# A minibinder for a VRR-NUC domain-containing protein

The target is a VRR-NUC domain-containing protein from Pleionea sediminis.

Target sequence: VIMPLKPKKRKRNIEDTHQRAVINWSRLIKLPSSKLFEPNTTLFDYLFHVPNGGGRSKAEAGILKSLGVKAGVSDLVLAIPTTEYSGLYLEMKPPKLYPSRVSETQKQWKERMNRVGYFCDIAYGSIQAQKIIADYLREHVWIRGGDNRVGSH

Starting binder: MIFELLKSSEGFPRLLMHDPDNPGEYYNAVIVDGKAYTFGSTSPDDPESEDKVSSNEPISLEELYEQLTKGPEAEYVPDDVKERIKELIEQ

Co-folded model of the target and the binder:
């Protein structure tokens, strides 16, 4: 008799719920057709999670640190550059209805990323996260060449 | 997640929020003068007896209502809780 490997039950937490809502929303957002984006490309194709914690043994954590895992790296990355920014990093926190903290390493990461030209911010809940991402794309969506198409009059 | 509208020890509206799968983890929003003061507690019944640490400034009732009606928790928030918060905004 084959028993499926029982997935580790993760405590539901509010931050994960809101992050999941952002990810689900991203599957519904189509990016404009262009030379850069194939037809039916979604925001989800370029938005991804950096899994920096939780559920790891001490041995696994040590190996991952030796491979370059870094404390404070934001939860979400949008790998779409604009004329102003090289990409977006977004740290997820619960909405302000719930208590939360921004760690010192998260503050340092934000400062470093902004200094070198990434848009890096903290979102308190899925509604705020979606607005930040949408604003980033609306105001700065043009990747090198896309917004200012080479060869237009 | 379970949402209940109760009262604080001083008689102000208190929104209690908790996941029954996580006993001892309660979240509170006490409504005073059009603002919601948020804090966590380990008990549903007497949060005033605990050391309360809020990491956030109080939020407006409009922001509270937005989270309760448009956020991922909205499907779990009873309609009477939503209506009561709306009434507090409109008064």
């Amino acid at each position: 008799v084959i028993m499926p490997l029982k997935p580790k039950k993760r405590k539901r937490n509010i931050e994960d719920t809101h992050q999941r809502a952002v990810i689900n929303w991203s599957r519904l957002i189509k990016l404009p057709s262009s030379k850069l984006f194939e037809p039916n490309t979604t925001l989800f194709d370029y938005l991804f999670h950096v899994p920096n914690g939780g559920g790891r043994s001490k041995a696994e954590a040590g190996i991952l640190k030796s491979l370059g895992v870094k404390a404070g790296v934001s939860d979400l990355v949008l790998a779409i550059p604009t004329t102003e920014y090289s990409g977006l990093y977004l740290e997820m926190k619960p909405p302000k209805l719930y208590p939360s903290r921004v760690s010192e390493t998260q503050k340092q990461w934000k400062e470093r990323m902004n200094r070198v030209g990434y848009f890096c911010d903290i979102a308190y809940g899925s509604i705020q996260a979606q607005k930040i991402i949408a604003d980033y794309l609306r105001e700065h969506v043009w990747i090198r060449g896309g917004d200012n198409r080479v060869g237009s009059h | 997640m379970i949402f209940e509208l109760l009262k604080s020890s001083e008689g102000f509206p208190r929104l209690l929020m908790h996941d029954p799968d996580n006993p001892g983890e309660y979240y509170n929003a006490v409504i005073v003068d059009g603002k919601a003061y948020t804090f966590g507690s380990t008990s549903p019944d007497d949060p005033e007896s605990e050391d309360k640490v809020s990491s956030n400034e109080p939020i407006s009732l409009e922001e509270l209502y937005e989270q309760l009606t448009k956020g991922p928790e909205a499907e779990y928030v009873p309609d009477d809780v939503k209506e009561r918060i709306k009434e507090l905004i409109e008064q």

All structures and binding outcomes here are computed predictions, and none has been measured in the laboratory.

## The target's His18 helix and Leu97 loop

Trial 1 makes the binder loop substitutions p.Pro72Arg and p.Glu73Met, and scores far below the starting design. Originally, Pro72 rests against the target's helical Thr17, His18 and Ala21, while Glu73 hydrogen-bonds to target His18 and Tyr98. The variant cannot be placed reliably on the target. A compact ring and a hydrogen-bond acceptor may suit this surface better than two long, flexible chains. The starting design remains the incumbent, the best design so far, on which the next trial is built.

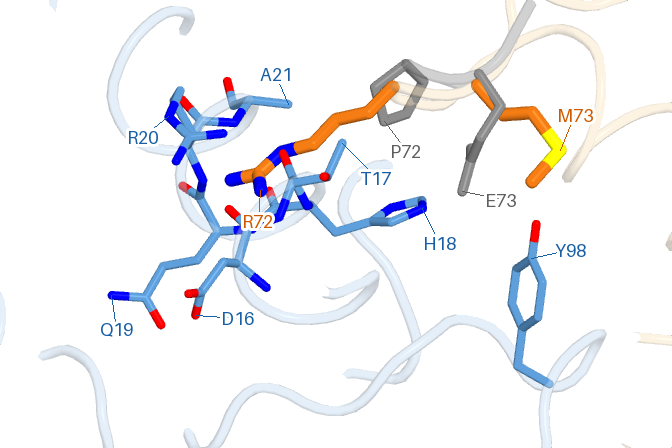
Substitutions p.Pro72Arg and p.Glu73Met are laid onto the earlier pose near target Thr17, His18 and Ala21, with old side chains gray, new ones orange and target residues blue. In every panel, a dashed line is a polar contact in that particular model; some don't hold up in repeat predictions, and the text doesn't count them.

Trial 2 combines p.Asp21Arg, p.Thr38Ser and p.Phe39Leu, and comes out ahead in the prediction. On the binder's fourth strand, Thr38 only leans on target Leu97, whereas Ser38 also hydrogen-bonds to that residue's backbone and meets target Tyr98. Dropping a methyl group may let the hydroxyl approach more closely. In the binder's loops, Arg21 gives up a faint contact with target Lys9, and Leu39 grazes target Pro99 as phenylalanine does. Binder Ser54 now meets Pro99, and binder Asn56 trades a hydrogen bond with the target's Lys96 backbone for one with its Ser100. No substitution can be credited alone, and all three pass into the new incumbent.

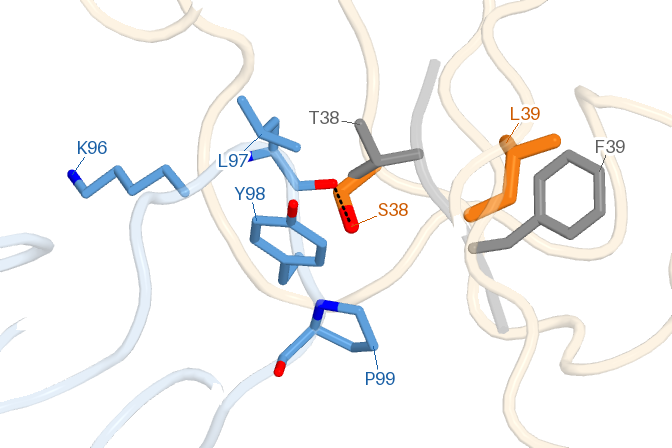
Substitutions p.Thr38Ser and p.Phe39Leu appear beside target Leu97, Tyr98 and Pro99.

Trial 3, with p.Asn22Glu and p.Ser38Val, is far inferior to the incumbent by the score. Binder loop residue 22 stays marginal, brushing target Arg10 and Asn13 before and only Asn13 after. Val38 touches target Leu97 and Pro99 but has no hydroxyl for the backbone hydrogen bond, a plausible cause of the drop. The binder shifts, and its Ser54 and Asn56 lose contacts too.

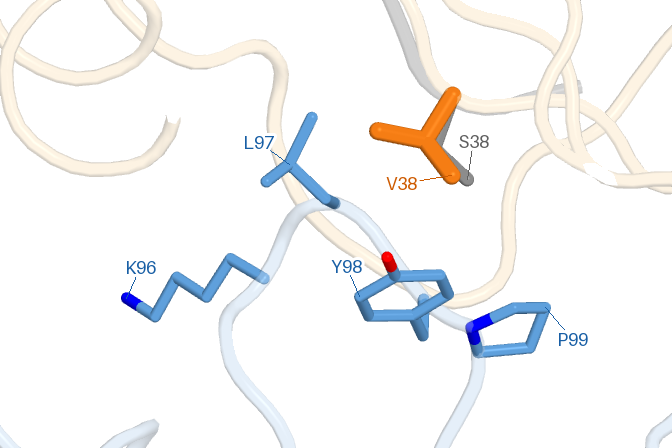
Substitution p.Ser38Val is shown by target Leu97 and Pro99, with the old binder laid onto the new pose.

## Around the target's Asn13 and Lys96

Trial 4 pairs two loop substitutions, p.Asn22Glu and p.Ile59Gln, giving a poorer predicted binder. Glu22 gains a hydrogen bond to target Asn13. However, where Ile59 lies against target Lys96 and Leu97, the polar Gln59 keeps only Lys96, and binder Ser38, Ser54 and Asn56 also lose packing. The new bond apparently cannot make up for a looser fit along this target loop.

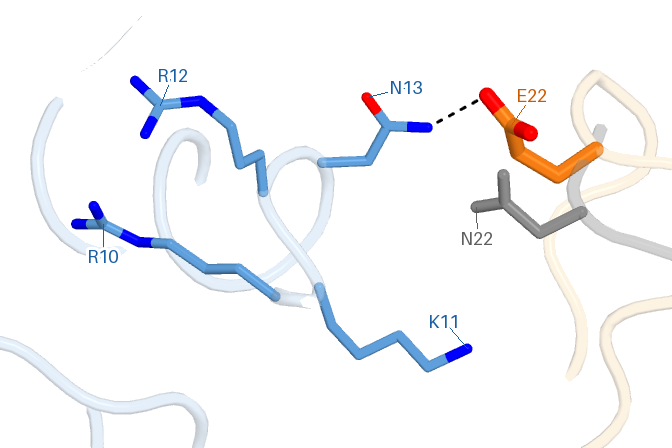
Substitution p.Asn22Glu is drawn with target Arg10 through Asn13.

Trial 5 introduces p.Tyr27Leu, p.Ser38Tyr and p.Gln67Ala, together predicted to be severely damaging. In the incumbent, Tyr27 on the third strand spans target Ile14, Tyr98 and Pro99, Ser38 bonds to the target's Leu97 backbone, and Gln67 on the first helix meets target Pro95. No dependable complex emerges for the variant. A ring at position 38 may crowd the target loop, though the other substitutions could contribute by removing contact surface.

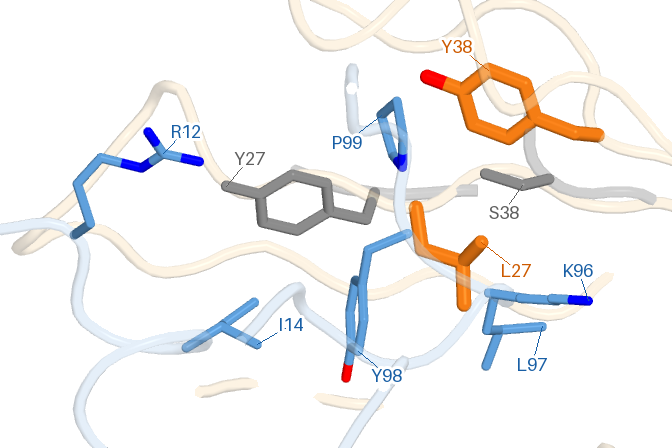
Substitutions p.Ser38Tyr and p.Tyr27Leu appear with target Ile14, Leu97, Tyr98 and Pro99.

Trial 6 makes p.Asn56Arg and p.Pro72Val, and comes out far behind. From its binder loop, Asn56 touches target Lys96 and hydrogen-bonds to the target's Tyr98 backbone and Ser100. The longer Arg56 bonds only to the Ser100 backbone. Val72 retains target Thr17 and His18 but loses Ala21, and binder Ser38 and Ser54 lose packing. Both patches thin out, so either substitution could be responsible.

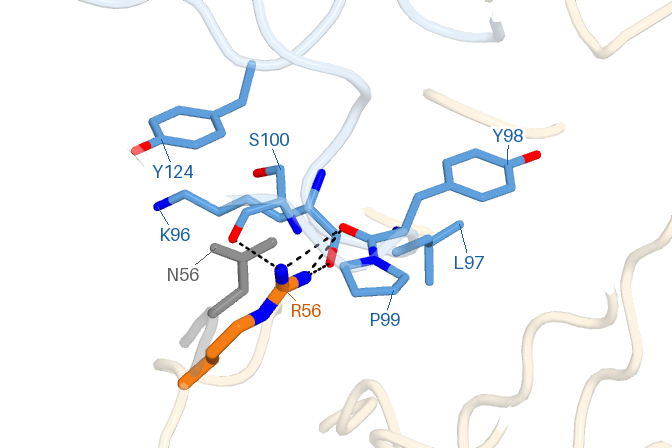
Substitution p.Asn56Arg is shown with target Lys96, Tyr98 and Ser100.

Trial 7 brings together p.Asn22Phe, p.Glu25His and p.Ile59Val, and scores far below the incumbent. Phe22 settles against target Asn13, which also gains a hydrogen bond with binder Asp19. His25, on the third strand, only skims target Lys11, as glutamate does. The shorter Val59 loses target Leu97, and binder Ser38 loses target Tyr98. As in trial 4, gains near Asn13 seem to count for less than losses around Leu97.

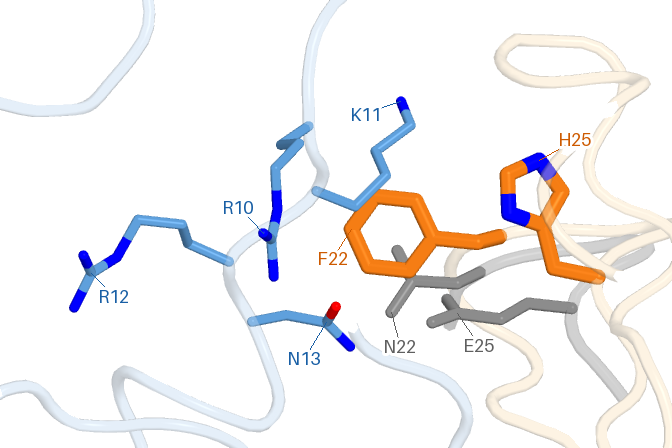
Substitutions p.Asn22Phe and p.Glu25His are drawn near target Lys11 and Asn13.

Trial 8, with the strand substitutions p.Phe3Glu and p.Glu25Leu, is a much poorer predicted binder. Beforehand, Phe3 only grazes target Tyr98 and Glu25 only grazes target Lys11, yet the variant has no trustworthy placement. Such faint contacts do not explain the result. A charge in place of Phe3 might disturb the binder's own fold.

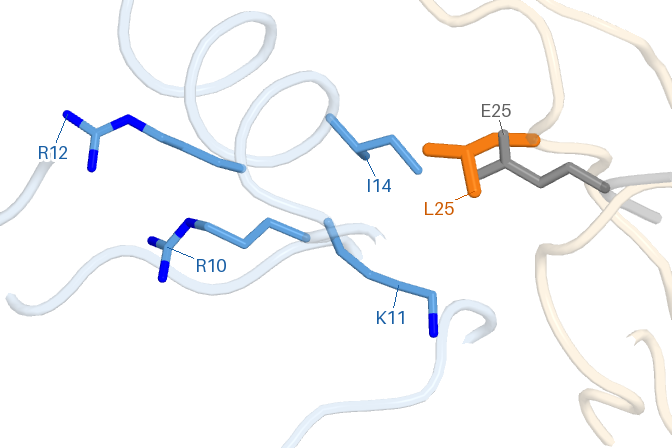
Substitution p.Glu25Leu appears with target Arg10, Lys11, Arg12 and Ile14.

## The binder's strands and flanking loops

Trial 9 combines p.Ser38Glu and p.Leu64Tyr, and is far inferior by the score. The binder adopts a different pose. Glu38 leaves target Leu97 and Tyr98 for target Asn13 and the backbone of Ile14. On the binder's first helix, Leu64 only just reaches Leu97, whereas Tyr64 bonds to its backbone and lies along Leu97, Tyr98 and Pro99. New contacts need not mean progress when they replace the existing arrangement.

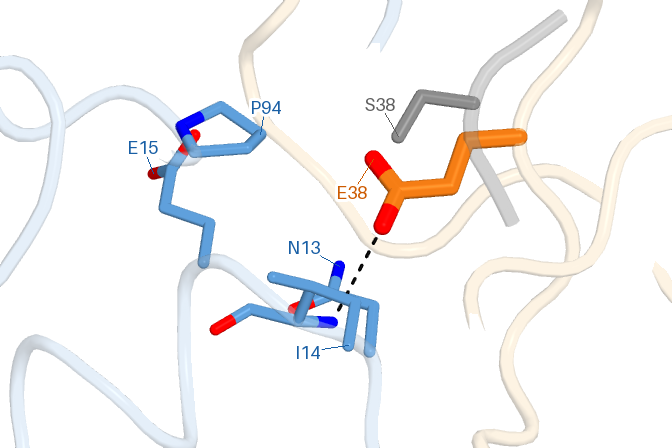
Substitution p.Ser38Glu is shown by target Asn13 and Ile14, with the old binder laid onto the new pose.

Trial 10 makes p.Asn56Glu and p.Glu73Arg, and falls far behind in the prediction. The variant's position on the target is uncertain. Unlike Asn56, which bonds to target Tyr98 and Ser100, a charged glutamate side chain cannot donate a hydrogen bond. Binder Glu73 only brushes target Ile14, His18 and Tyr98 in the incumbent, but reversing its charge may also matter near a site rich in lysine and arginine.

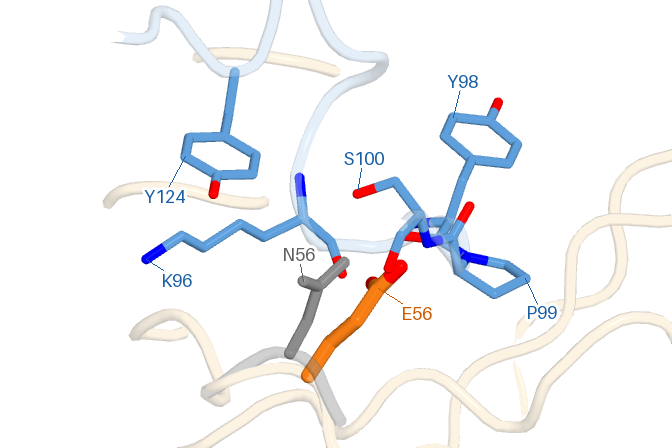
Substitution p.Asn56Glu is laid onto the earlier pose beside target Lys96, Tyr98 and Ser100.

Trial 11 pairs p.Ala29Lys with p.Glu57Asp, and is predicted to be highly damaging. In the incumbent, Ala29 on the third strand lightly touches target Leu97, and loop residue Glu57 forms a salt bridge with target Lys96. The variant yields no convincing pose. A long, charged lysine probably fits poorly beside the target's leucine, and aspartate has a shorter reach, but the effects are not separated here.

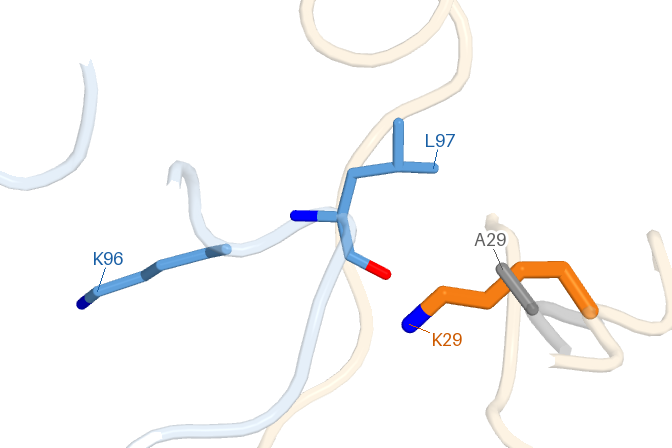
Substitution p.Ala29Lys is drawn with target Lys96 and Leu97.

Trial 12 introduces p.Tyr27Asn and p.Glu73Asp, and scores about level with the incumbent, which stays in place. Asn27 keeps target Tyr98 but gives up Ile14 and Pro99. Asp73 exchanges faint contacts with target Ile14, His18 and Tyr98 for a faint one with Thr17. The aromatic ring thus seems less important than its contacts suggest, and retaining the negative charge at 73 may help the pair to be tolerated.

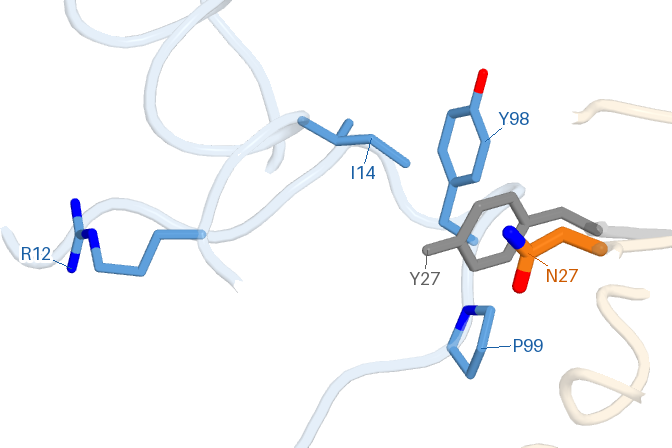
Substitution p.Tyr27Asn appears with target Ile14, Tyr98 and Pro99.

Trial 13, with p.Phe3Trp, p.Ala29Ser and p.Gly71Glu, gives a far poorer predicted binder. The original residues make only glancing contact with target Tyr98, Leu97 and Ile127, respectively, and the variant cannot be positioned with confidence. The contacts offer little explanation. Altered strand packing or the loss of a flexible loop glycine could reshape the binder.

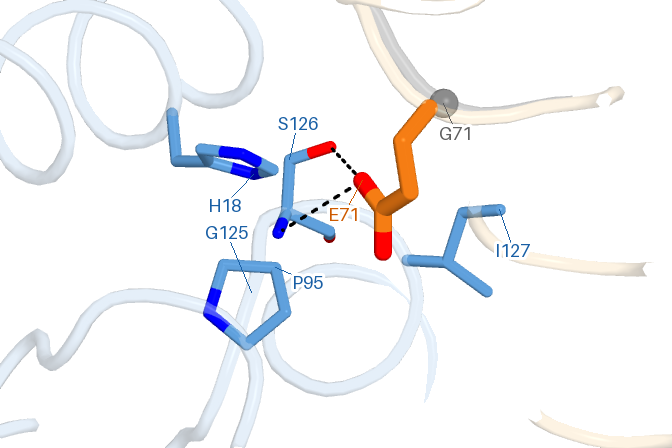
Substitution p.Gly71Glu is shown near target His18, Pro95 and Ile127.

## Along the target's Lys96 to Ser100

Trial 14 makes p.Asn56Gln and p.Ile59Phe, and comes out behind the incumbent. Phe59 preserves the contacts with target Lys96 and Leu97. Gln56 loses asparagine's hydrogen bonds and merely skims target Lys96, Tyr98 and Ser100, while binder Ser54 parts from target Pro99. Glutamine carries the same amide on a longer stem, which suggests that reach matters here as well as chemistry.

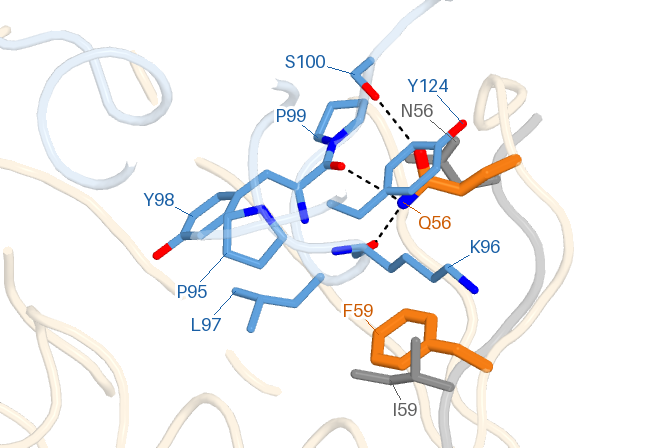
Substitutions p.Asn56Gln and p.Ile59Phe are drawn beside target Lys96, Leu97, Tyr98 and Ser100.

Trial 15 combines p.Asn56Glu, p.Glu57Asp and p.Leu88Phe, and is inferior by the score. Glu56 makes no lasting contact with the target, whereas Asp57 keeps the salt bridge to target Lys96 and also rests against it. Position 88, on the binder's second helix, is out of contact before and after. Losing the Asn56 hydrogen bonds is the likeliest explanation.

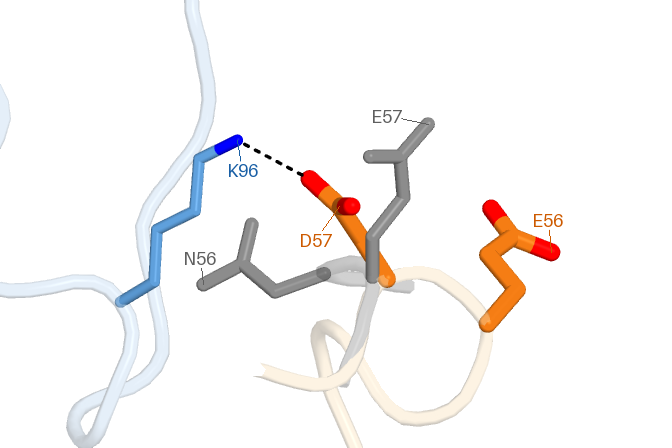
Substitutions p.Asn56Glu and p.Glu57Asp appear by target Lys96, with the old binder laid onto the new pose.

Trial 16 pairs the loop substitutions p.Arg21Asp and p.Gly40Asn, and scores above the incumbent. Position 21 returns to its starting residue, with no stable target contact on either side of this change. Asn40 lightly touches target Pro99, where glycine makes no lasting contact. This hardly explains the gain. A more negative binder may suit the basic target surface, or asparagine may steady its loop, but neither effect is isolated. Both substitutions enter the new incumbent.

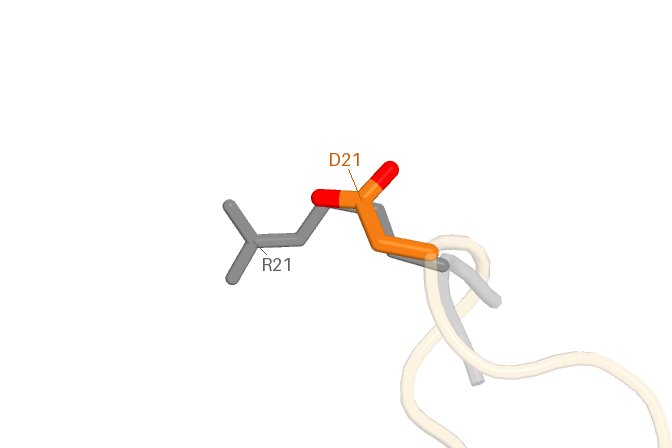
Substitution p.Arg21Asp is shown with no target residue near enough to draw.

Trial 17 introduces p.Glu25Met, p.Asn56Ile and p.Leu64Ala, and comes out far behind that incumbent. Position 25 is out of contact with either side chain. Nonpolar Ile56 loses asparagine's contacts with target Lys96, Tyr98 and Ser100, and the small Ala64 no longer reaches target Leu97. The pose shifts, removing the packing of binder Met1 against target Ile14 and of binder Ser38 against Leu97. Both polar and hydrophobic losses probably contribute.

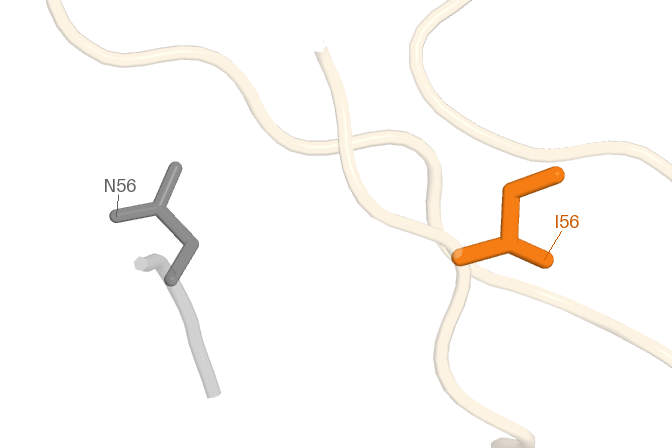
Substitution p.Asn56Ile appears with the old binder laid onto the new pose and no target residue close enough to draw.

Trial 18, with p.Met1Leu, p.Ser38Met and p.Ile59Gln, is predicted to be severely damaging. In the incumbent, the terminal Met1 lies against target Ile14 and Tyr98, Ser38 bonds to the target's Leu97 backbone, and Ile59 meets target Lys96. The variant has no reliable pose. Methionine at 38 adds bulk and removes the hydroxyl, a plausible cause, although the other substitutions may share the blame.

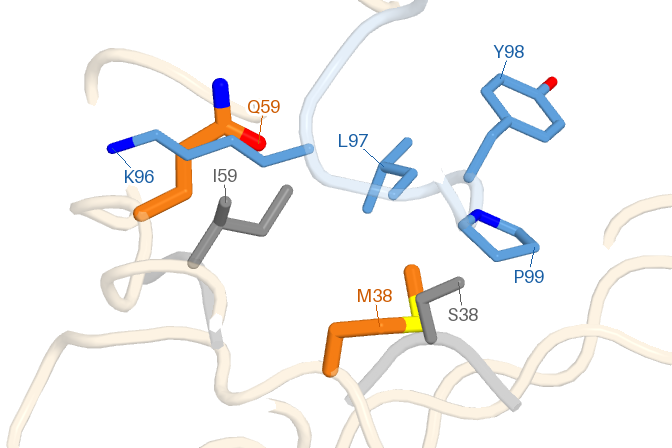
Substitutions p.Ser38Met and p.Ile59Gln are drawn with target Lys96 through Pro99.

## The interface as a whole

The best design overall comes from trial 16. It differs from the start by p.Thr38Ser, p.Phe39Leu and p.Gly40Asn and scores far above it, with moderate confidence in the predicted interface.

Final binder: MIFELLKSSEGFPRLLMHDPDNPGEYYNAVIVDGKAYSLNSTSPDDPESEDKVSSNEPISLEELYEQLTKGPEAEYVPDDVKERIKELIEQ

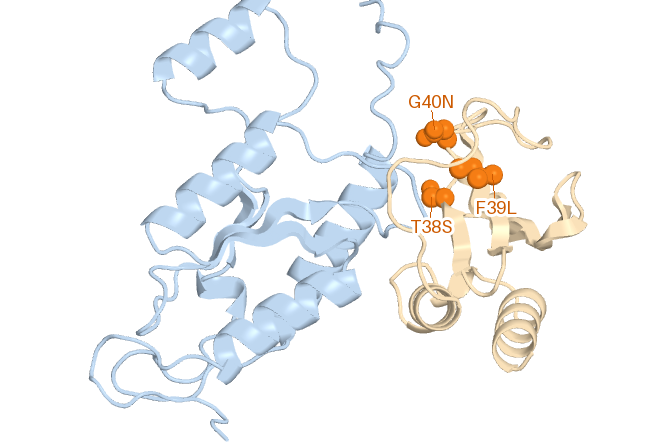
The final complex shows the target in pale blue and the binder in pale orange, with side chains that differ from the start as orange spheres.

The predictions favor a close fit around the target loop from Pro95 to Ser100. Binder Leu15, Met17 and Leu64 give target Leu97 nonpolar company, while binder Met1, Met17 and Tyr27 meet target Tyr98. Binder position 38 appears to need a small hydroxyl side chain, with serine reaching the Leu97 backbone. Position 56 appears to need the length and amide of asparagine to bond to the Tyr98 backbone and Ser100. Target Lys96 is served by an acidic residue at binder position 57 and isoleucine at 59, and binder Ser54 and Gln67 flank the loop at Pro99 and Pro95.

At the second patch, the predictions favor proline at binder position 72 against target Thr17, His18 and Ala21, and an acidic residue at 73, with binder Glu66 resting on target Ile127.

They disfavor designs with bulky or nonpolar residues at 38, replacements for Asn56, or changes to the lightly contacting Phe3 and Ala29, as well as those that gain contacts near target Asn13 while loosening the fit around Leu97. Because every trial changes several residues, these preferences are inferences, best supported at positions 38 and 56, where different substitutions point the same way.